Design notes on a minibinder against LolB

A tryptophan offers its broad indole ring from a face of beta strands on the target, the outer-membrane lipoprotein LolB from Acidobacteriota. The binder is a 78-residue miniprotein. None of these designs has been made or assayed, so every structure and outcome is a prediction.

Target sequence: MPLQAPPPVVAPAPAAPVRAQYGWGYAGADGEGVGTLSLLMEAASGKLILELHAPGERLLLLEGDAASGYRLQVPRQKLDQRATYLSQLPLPFLPQVLSVEGLLHLLRTGEGTGVSILKKDAQGPLKLHWRGKDARGKDQQVWLDRKRWEGK

Starting binder: MKELSKEEAKRKIRKDLRELKRLAKRGEHGSPRANKIQRRVEFLAFYLKQEHGVDDIKFEVTKDANGARYKLRFPKDA

Predicted complex (target, then binder):
């Protein structure tokens, strides 16, 4: 006799993730660089895939979600670190990311400590500049140039 | 890094290109020093776009076993 399964509980559909791509520039204690920042972000789950590439080289991968935690890999520094919270993972080459919601807010609005909007368009900040400190207290700067944004 | 004017950034690029060409004549176009200077040229071109609106800068690098060729063009004397 087949078992009659209970009807599935239909949860509200999660908001679609945001996918984004930026031209990235860096100047700081580790020298200068350019590359591409690629992002997948979903605030409700805390899902994040953040990938930084220079030509021919992955500089940084940060991935995870709120349920499983996060992993940061920085091959040049031989860093492979896990943490429960994004705030526990100090990022080189980028502003500190405290939460997926915080990152989305910064990218959508240009609001953040040390953040300036260099150019905007109808969708919001197009070119951003960030000035701050690295983990050793040394000055560093990041420039972001929006190339692609999919999602709300 | 100190904020650079448009002309300061262009001057730094020209200096770095001269050094890249010098290193390439010595067969050092794949060296760590050449790679660092090449990254700085790429950064300065990006910086000019971001901070000074100098779009369409063309920086082209061709490398083989015998040498490297570096071309940089600014749009319309930008």
């Amino acid at each position: 006799m087949p078992l009659q399964a209970p009807p599935p509980v239909v949860a509200p559909a999660p908001a679609a993730p945001v996918r984004a791509q930026y031209g990235w520039g860096y100047a700081g204690a580790d020298g200068e660089g350019v590359g591409t920042l690629s992002l997948l972000m979903e605030a409700a789950s805390g899902k994040l895939i953040l990938e930084l590439h220079a030509p021919g080289e992955r500089l940084l991968l940060l991935e995870g979600d709120a349920a499983s935690g996060y992993r940061l890999q920085v091959p040049r520094q031989k860093l492979d670190q896990r943490a429960t919270y994004l705030s526990q993972l100090p990022l080189p080459f980028l502003p500190q990311v405290l939460s997926v919601e915080g990152l989305l807010h910064l990218l959508r609005t240009g609001e953040g400590t040390g953040v300036s909007i260099l150019k905007k368009d109808a969708q919001g900040p197009l070119k951003l500049h960030w000035r701050g400190k690295d983990a050793r207290g040394k000055d560093q700067q990041v420039w972001l140039d929006r190339k692609r944004w999919e999602g709300k | 890094m100190k904020e650079l004017s448009k002309e300061e950034a262009k001057r730094k690029i020209r200096k770095d290109l001269r050094e890249l060409k010098r290193l390439a004549k010595r067969g050092e176009h794949g060296s760590p020093r050449a790679n660092k200077i090449q990254r700085r040229v790429e950064f300065l071109a990006f910086y000019l776009k971001q901070e000074h609106g100098v779009d369409d800068i063309k920086f082209e690098v061709t490398k083989d076993a015998n040498g490297a060729r570096y071309k940089l063009r600014f749009p319309k004397d930008a």

The tryptophan is target W143. From the binder's second helix, F43, F46, Y47, Q50 and E51 all gather around it, joined by the N-terminal M1. The phenylalanines also cover the target strand from G23 to A27 and nearby V34. At the edges, binder R40 meets target E32, and binder K49 makes a backbone hydrogen bond with target K127. Each step starts from the best design so far, called the template, and is compared with it.

Step 1. If R39K, F46W and E51Q go ahead, the template is predicted to remain by far the better binder. The larger W46 loses target G23, while Q51 gives up the hydrogen bond to target W143. K39 only grazes target E32, as R39 does. Binder M1 and Q50 also leave W143, suggesting a wider disturbance of the fit.

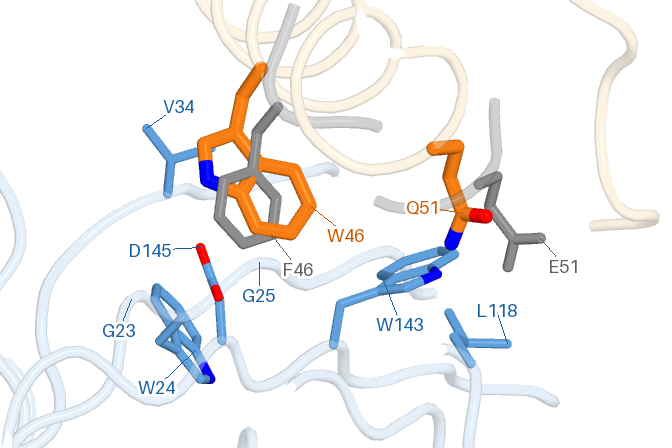
F46W and E51Q near target G23, V34 and W143, with old side chains gray, new ones orange and target residues blue. These views use one predicted model apiece and draw its polar contacts as dashes; the discussion ignores those that don't recur across predictions.

Step 2. In silico, F46V, Q50M and E51D should lower affinity sharply. No reliable complex emerges. In the template, F46 spreads over target G23 to G25, where the glycines leave room for a ring, and valine may be too short to fill that space.

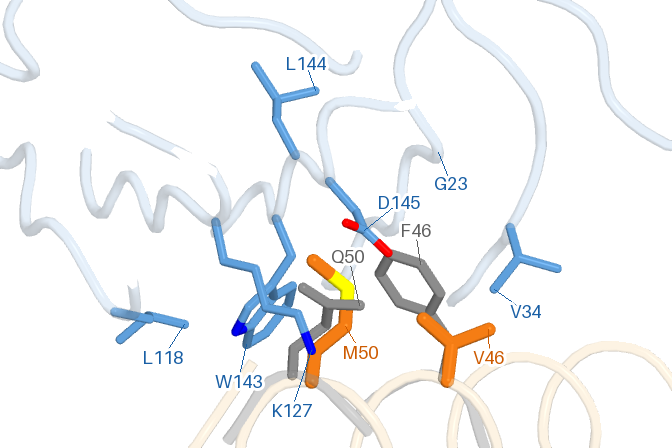
Q50M and F46V overlaid on the template pose, near target G23, K127 and W143.

Step 3. Note on Q38F, F43Y and Q50Y: predicted affinity is much weaker. The binder's placement becomes uncertain. Q38 has no stable contact to lose, so likelier causes are the hydroxyl added to F43, beside target Y26 and V34, or the ring replacing Q50.

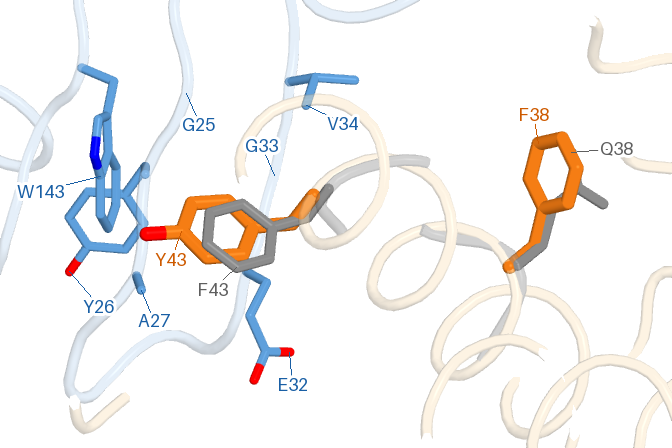
F43Y and Q38F overlaid on the template pose, near target Y26, E32 and V34.

Step 4. With M1L, F46H and Q50K, the binder is expected to bind far less tightly. It finds no dependable position. Histidine makes a nonpolar contact with target V34 and W143 more polar, and lysine brings positive charge near target K127; either could contribute.

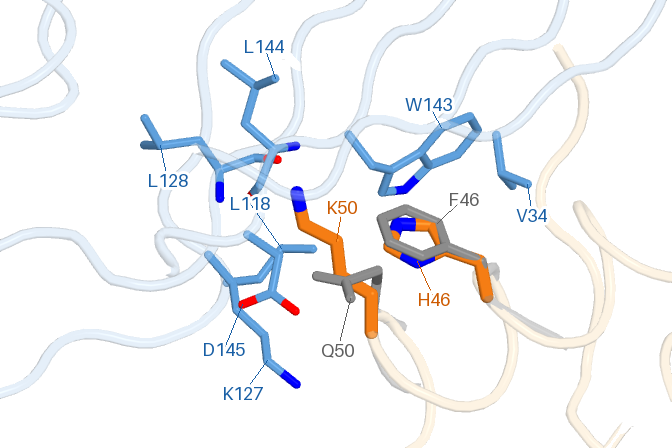
F46H and Q50K overlaid on the template pose, near target V34, K127 and W143.

Step 5. Introduced into this binder, R40L, F46G and E51A are a major setback for modelled binding. The complex is unresolved. Glycine removes the ring covering target W24 and G25 and tends to loosen helices, while leucine removes the charge facing target E32.

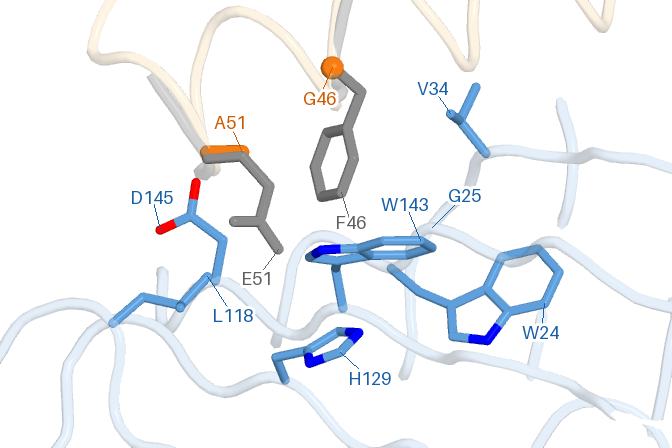
F46G and E51A overlaid on the template pose, near target W24, G25 and W143.

Step 6. Evaluating Q50V, G53E and D64T gives a binder predicted to bind more strongly than the template. Loop residue E53 forms a salt bridge with target K119, where glycine has no lasting contact. V50 still rests against target K127, W143 and D145, without glutamine's hydrogen bond to D145. T64 stays off the interface. The new charge pair is a plausible source of the gain, though it is not isolated. All three changes enter the template.

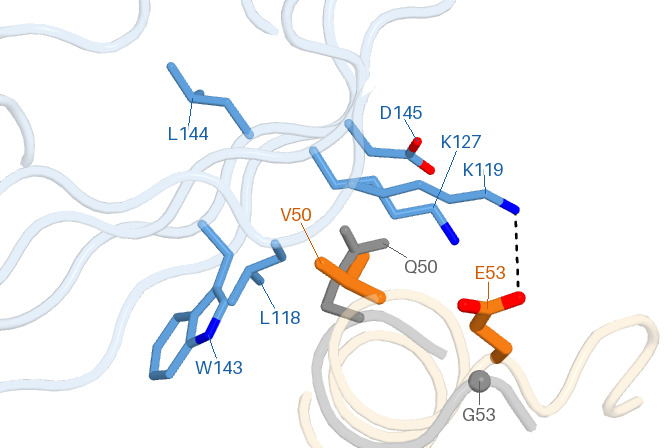
Q50V and G53E beside target K119, K127, W143 and D145.

Step 7. If K12R, V50F and E53G go ahead, the template is expected to stay the better binder. F50 reaches further, to target L118 and L144, but the K119 salt bridge disappears. Binder K49 also loses its bond to target K127 and the salt bridge it makes with D145 in the template. R12, in the first helix, stays clear of the target. The added packing apparently cannot repay these losses.

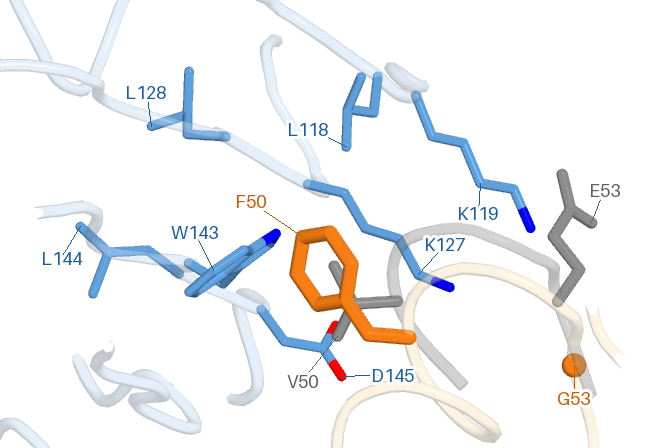
V50F and E53G beside target L118, K119, K127 and L144.

Step 8. In silico, V50Y, E51D and K76R should lower affinity greatly. No trustworthy arrangement results. Loop residue K76 has no regular partner, so suspicion falls on the bulky tyrosine near target K127 and the shortened acid near W143.

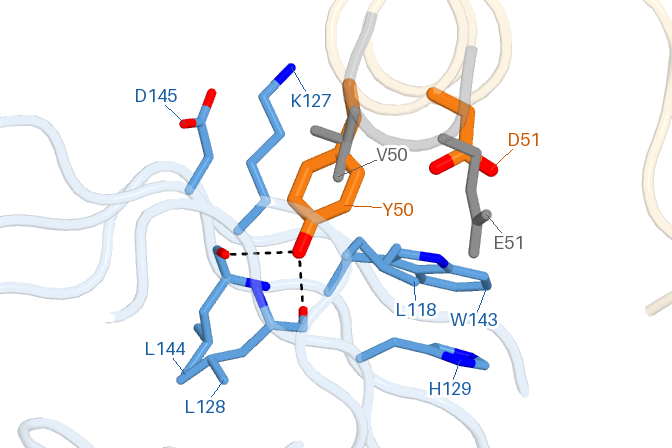
V50Y and E51D with target L118, K127 and W143.

Step 9. Note on M1T, F43W and V50D: computed affinity falls steeply. The binding geometry is undetermined. Tryptophan may overfill the space F43 occupies among target Y26, V34 and W143, and aspartate at binder position 50 would face a like charge in target D145.

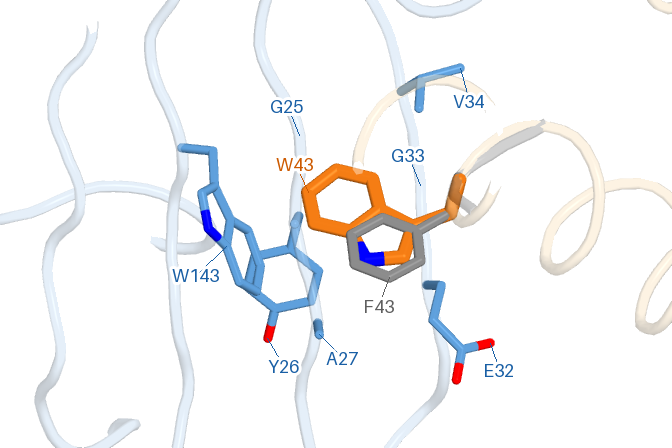
F43W overlaid on the template pose, near target Y26, V34 and W143.

Step 10. With M1Q, E42N and E51S, the binder is expected to bind less tightly. Q1 leaves target A27 and W143 for D139 to Q141. S51 keeps a hydrogen bond to W143 but no longer lies against it or target L118, and N42 skims target V34 as before. Reduced nonpolar cover of the indole may be the cost.

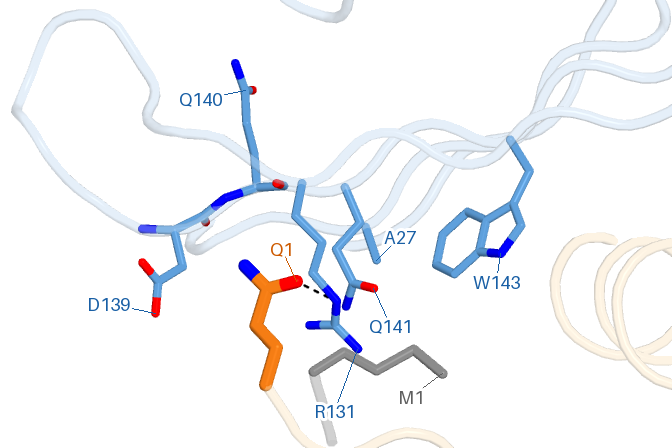
M1Q among target A27, D139, Q140, Q141 and W143.

Step 11. Introduced together, R40E, F46L and Y47H are a large setback for predicted binding. The binder cannot be placed reliably. R40E would set an acid against target E32, and the other changes shrink the aromatic surface available to target W143.

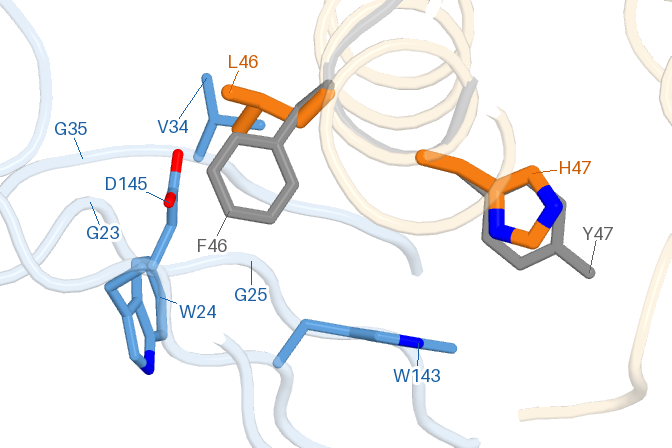
F46L and Y47H overlaid on the template pose, near target G25, V34 and W143.

Step 12. Evaluating R40A, Y47G and E53R gives far weaker computed binding than the template. No convincing complex forms. Judging from the old contacts, the variant strips away side chains that meet target E32 and W143, and turns attraction to target K119 into likely repulsion.

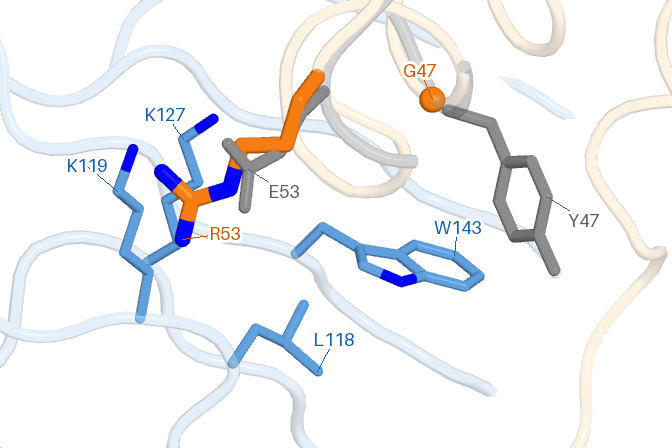
E53R and Y47G overlaid on the template pose, near target K119 and W143.

Step 13. If R40I, Y47D and E51D go ahead, the template should keep a wide lead in predicted binding. The new contacts cannot be read with confidence. Short, strongly hydrated aspartates are probably poor partners for target W143, and isoleucine offers target E32 no opposite charge.

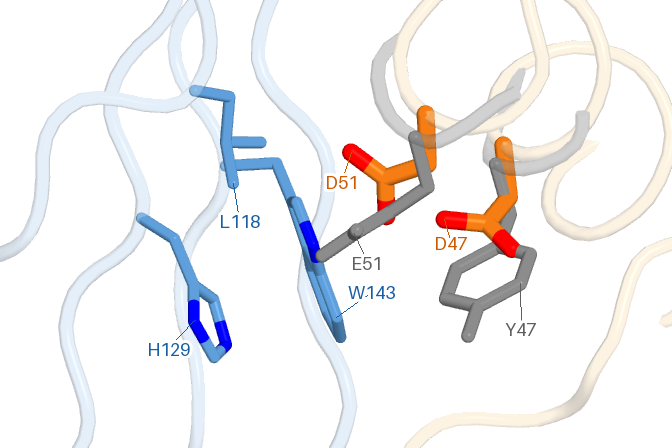
E51D and Y47D overlaid on the template pose, near target L118, H129 and W143.

Step 14. In silico, M1S, E42I and F46L should lower affinity severely. The binder docks differently, with L46 against target R19 and I49, I42 against target H53, and S1 just brushing target E150. Losing both the methionine and the phenyl ring from W143 may be what releases the original site.

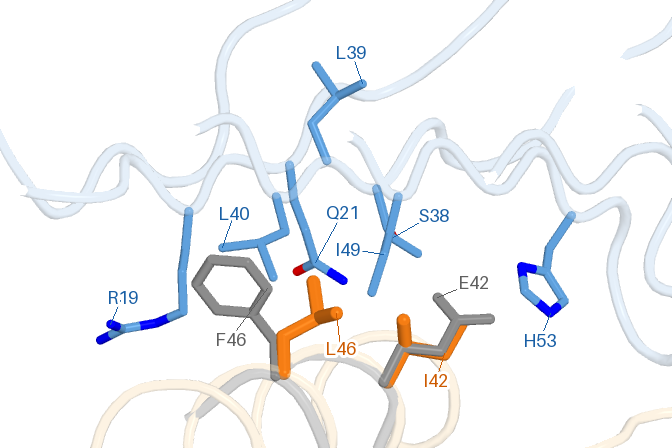
F46L and E42I near target R19, I49 and H53, with the template overlaid on the new pose.

Step 15. Note on E3S, R40A and E53A: modelled affinity is greatly weakened. The alanines lose touch with target E32 and K119, while binder position 3 stays marginal to target R131. The aromatic residues are unchanged, so the result suggests that charged contacts at the rim matter too.

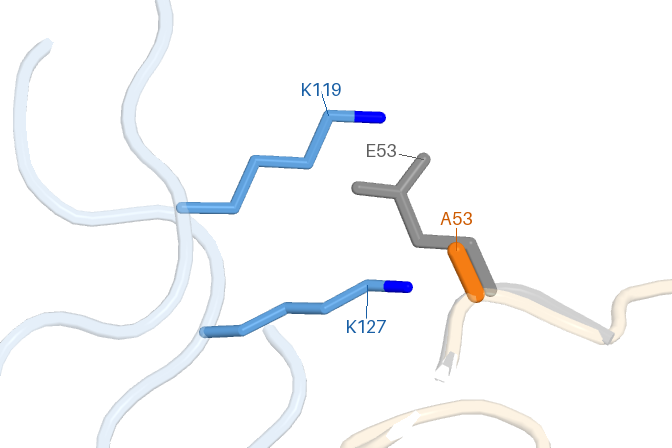
E53A beside target K119 and K127.

Step 16. With M1R, K49E and E53R, the binder is expected to bind much less tightly. R1 abandons target A27 and W143 for a hydrogen bond to H129. The charge reversals break the salt bridges to target D145 and K119, and a new bond from R53 to the backbone of target L118 does not appear to compensate.

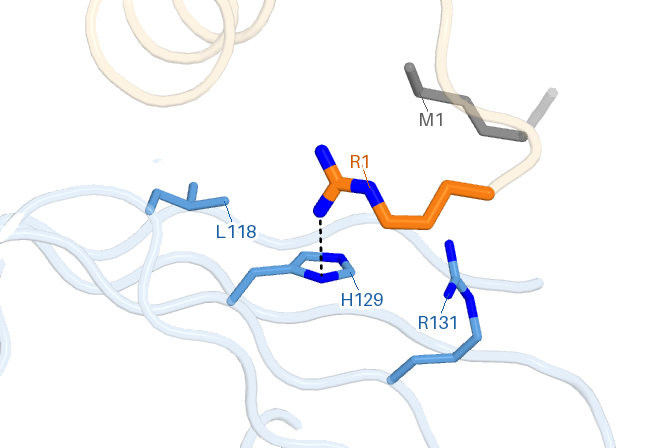
M1R near target L118, H129 and R131, with the template overlaid on the new pose.

Step 17. Introduced into this binder, E42Y, A45I and E51V are an improvement for predicted binding. The contacts do not explain it. Y42 only grazes target V34, I45 has no steady partner, and V51 loses the hydrogen bond to target W143 and most of its packing. Binder V50 gains a backbone hydrogen bond with target K127, while binder K49 loses both its D145 salt bridge and its unfavorable closeness to target K147. All three changes are carried forward.

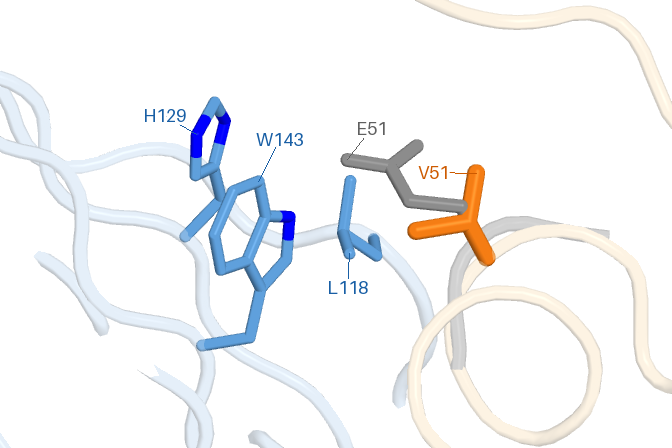
E51V beside target L118, H129 and W143.

Step 18. Evaluating M1W, R39K and F43Y gives a binder predicted to bind far more weakly than the template. W1 lies on target R131 and Q141, away from W143. Y43 keeps most of phenylalanine's contacts but loses target V34, and K39 comes near the like charge of target R76. Any of these could outweigh the closer fit of binder V51 against W143.

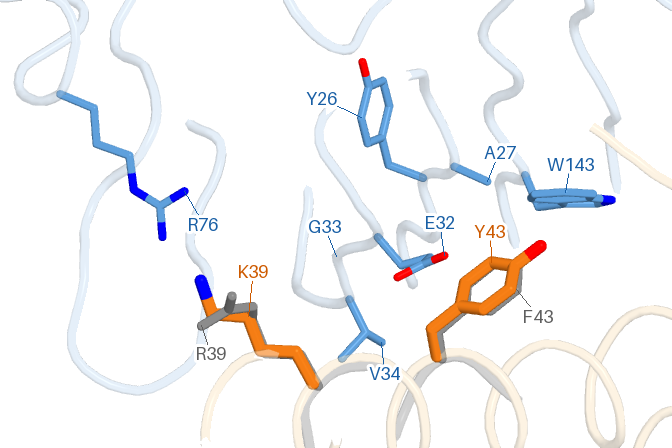
F43Y and R39K among target Y26, E32, V34 and R76.

Step 19. If Y47M, V50M and E53I go ahead, the template is expected to be much the stronger binder. Both methionines touch target W143, but I53 trades the K119 salt bridge for contact with target K127. Binder M1, R40 and F43 lose target W143, E32 and Y26 respectively, which suggests loosening along the whole interface.

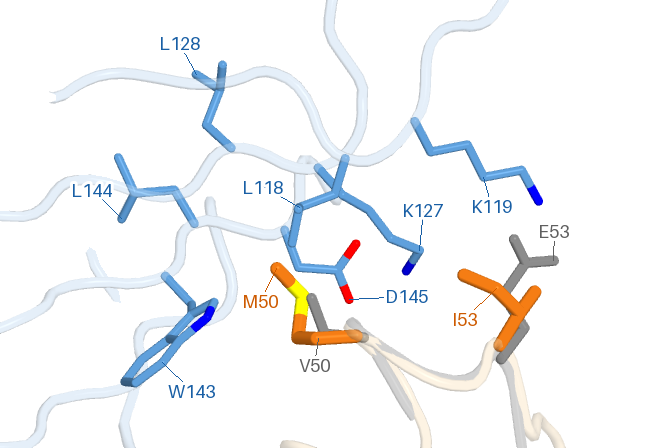
V50M and E53I beside target K119, K127, W143 and D145.

The best design overall is the template from step 17. It carries E42Y, A45I, Q50V, E51V, G53E and D64T, and is predicted to bind better than the start, with a confidently modelled interface.

Final binder: MKELSKEEAKRKIRKDLRELKRLAKRGEHGSPRANKIQRRVYFLIFYLKVVHEVDDIKFEVTKTANGARYKLRFPKDA

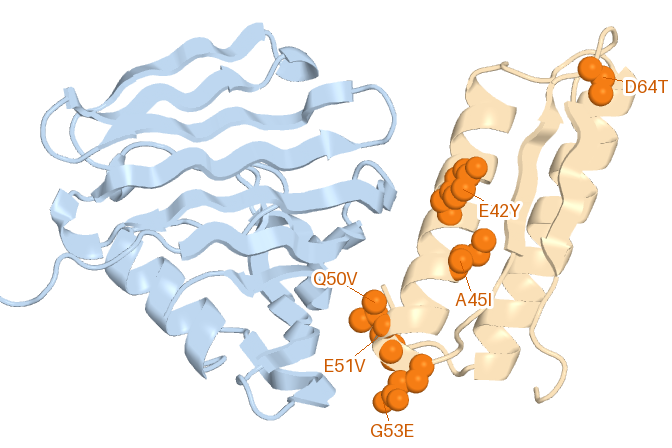
The whole final complex, with the target pale blue, the binder pale orange and side chains that differ from the start as orange spheres.

The predictions favor a helix that lays aromatic rings around target W143 and across the neighboring glycine-rich strands. Binder F43 and F46 carry this center, supported by Y47 and the flexible, nonpolar M1. Every variant replacing one of them fares worse, even with another aromatic, although each also carries other changes that may share the blame.

At the rim, the predictions favor complementary charges: binder R40 by target E32, and binder E53 by target K119. Binder K49 and a compact valine at position 50 hold target K127 through backbone hydrogen bonds. Side-chain hydrogen bonds from positions 50 and 51 appear dispensable, since the best design has valine at both. The changes to avoid, on this evidence, are resizing the central phenylalanines or making them polar, drawing residue 1 away from W143, putting a ring at position 50 or aspartate at 47, 50 or 51, and removing or reversing the rim charges.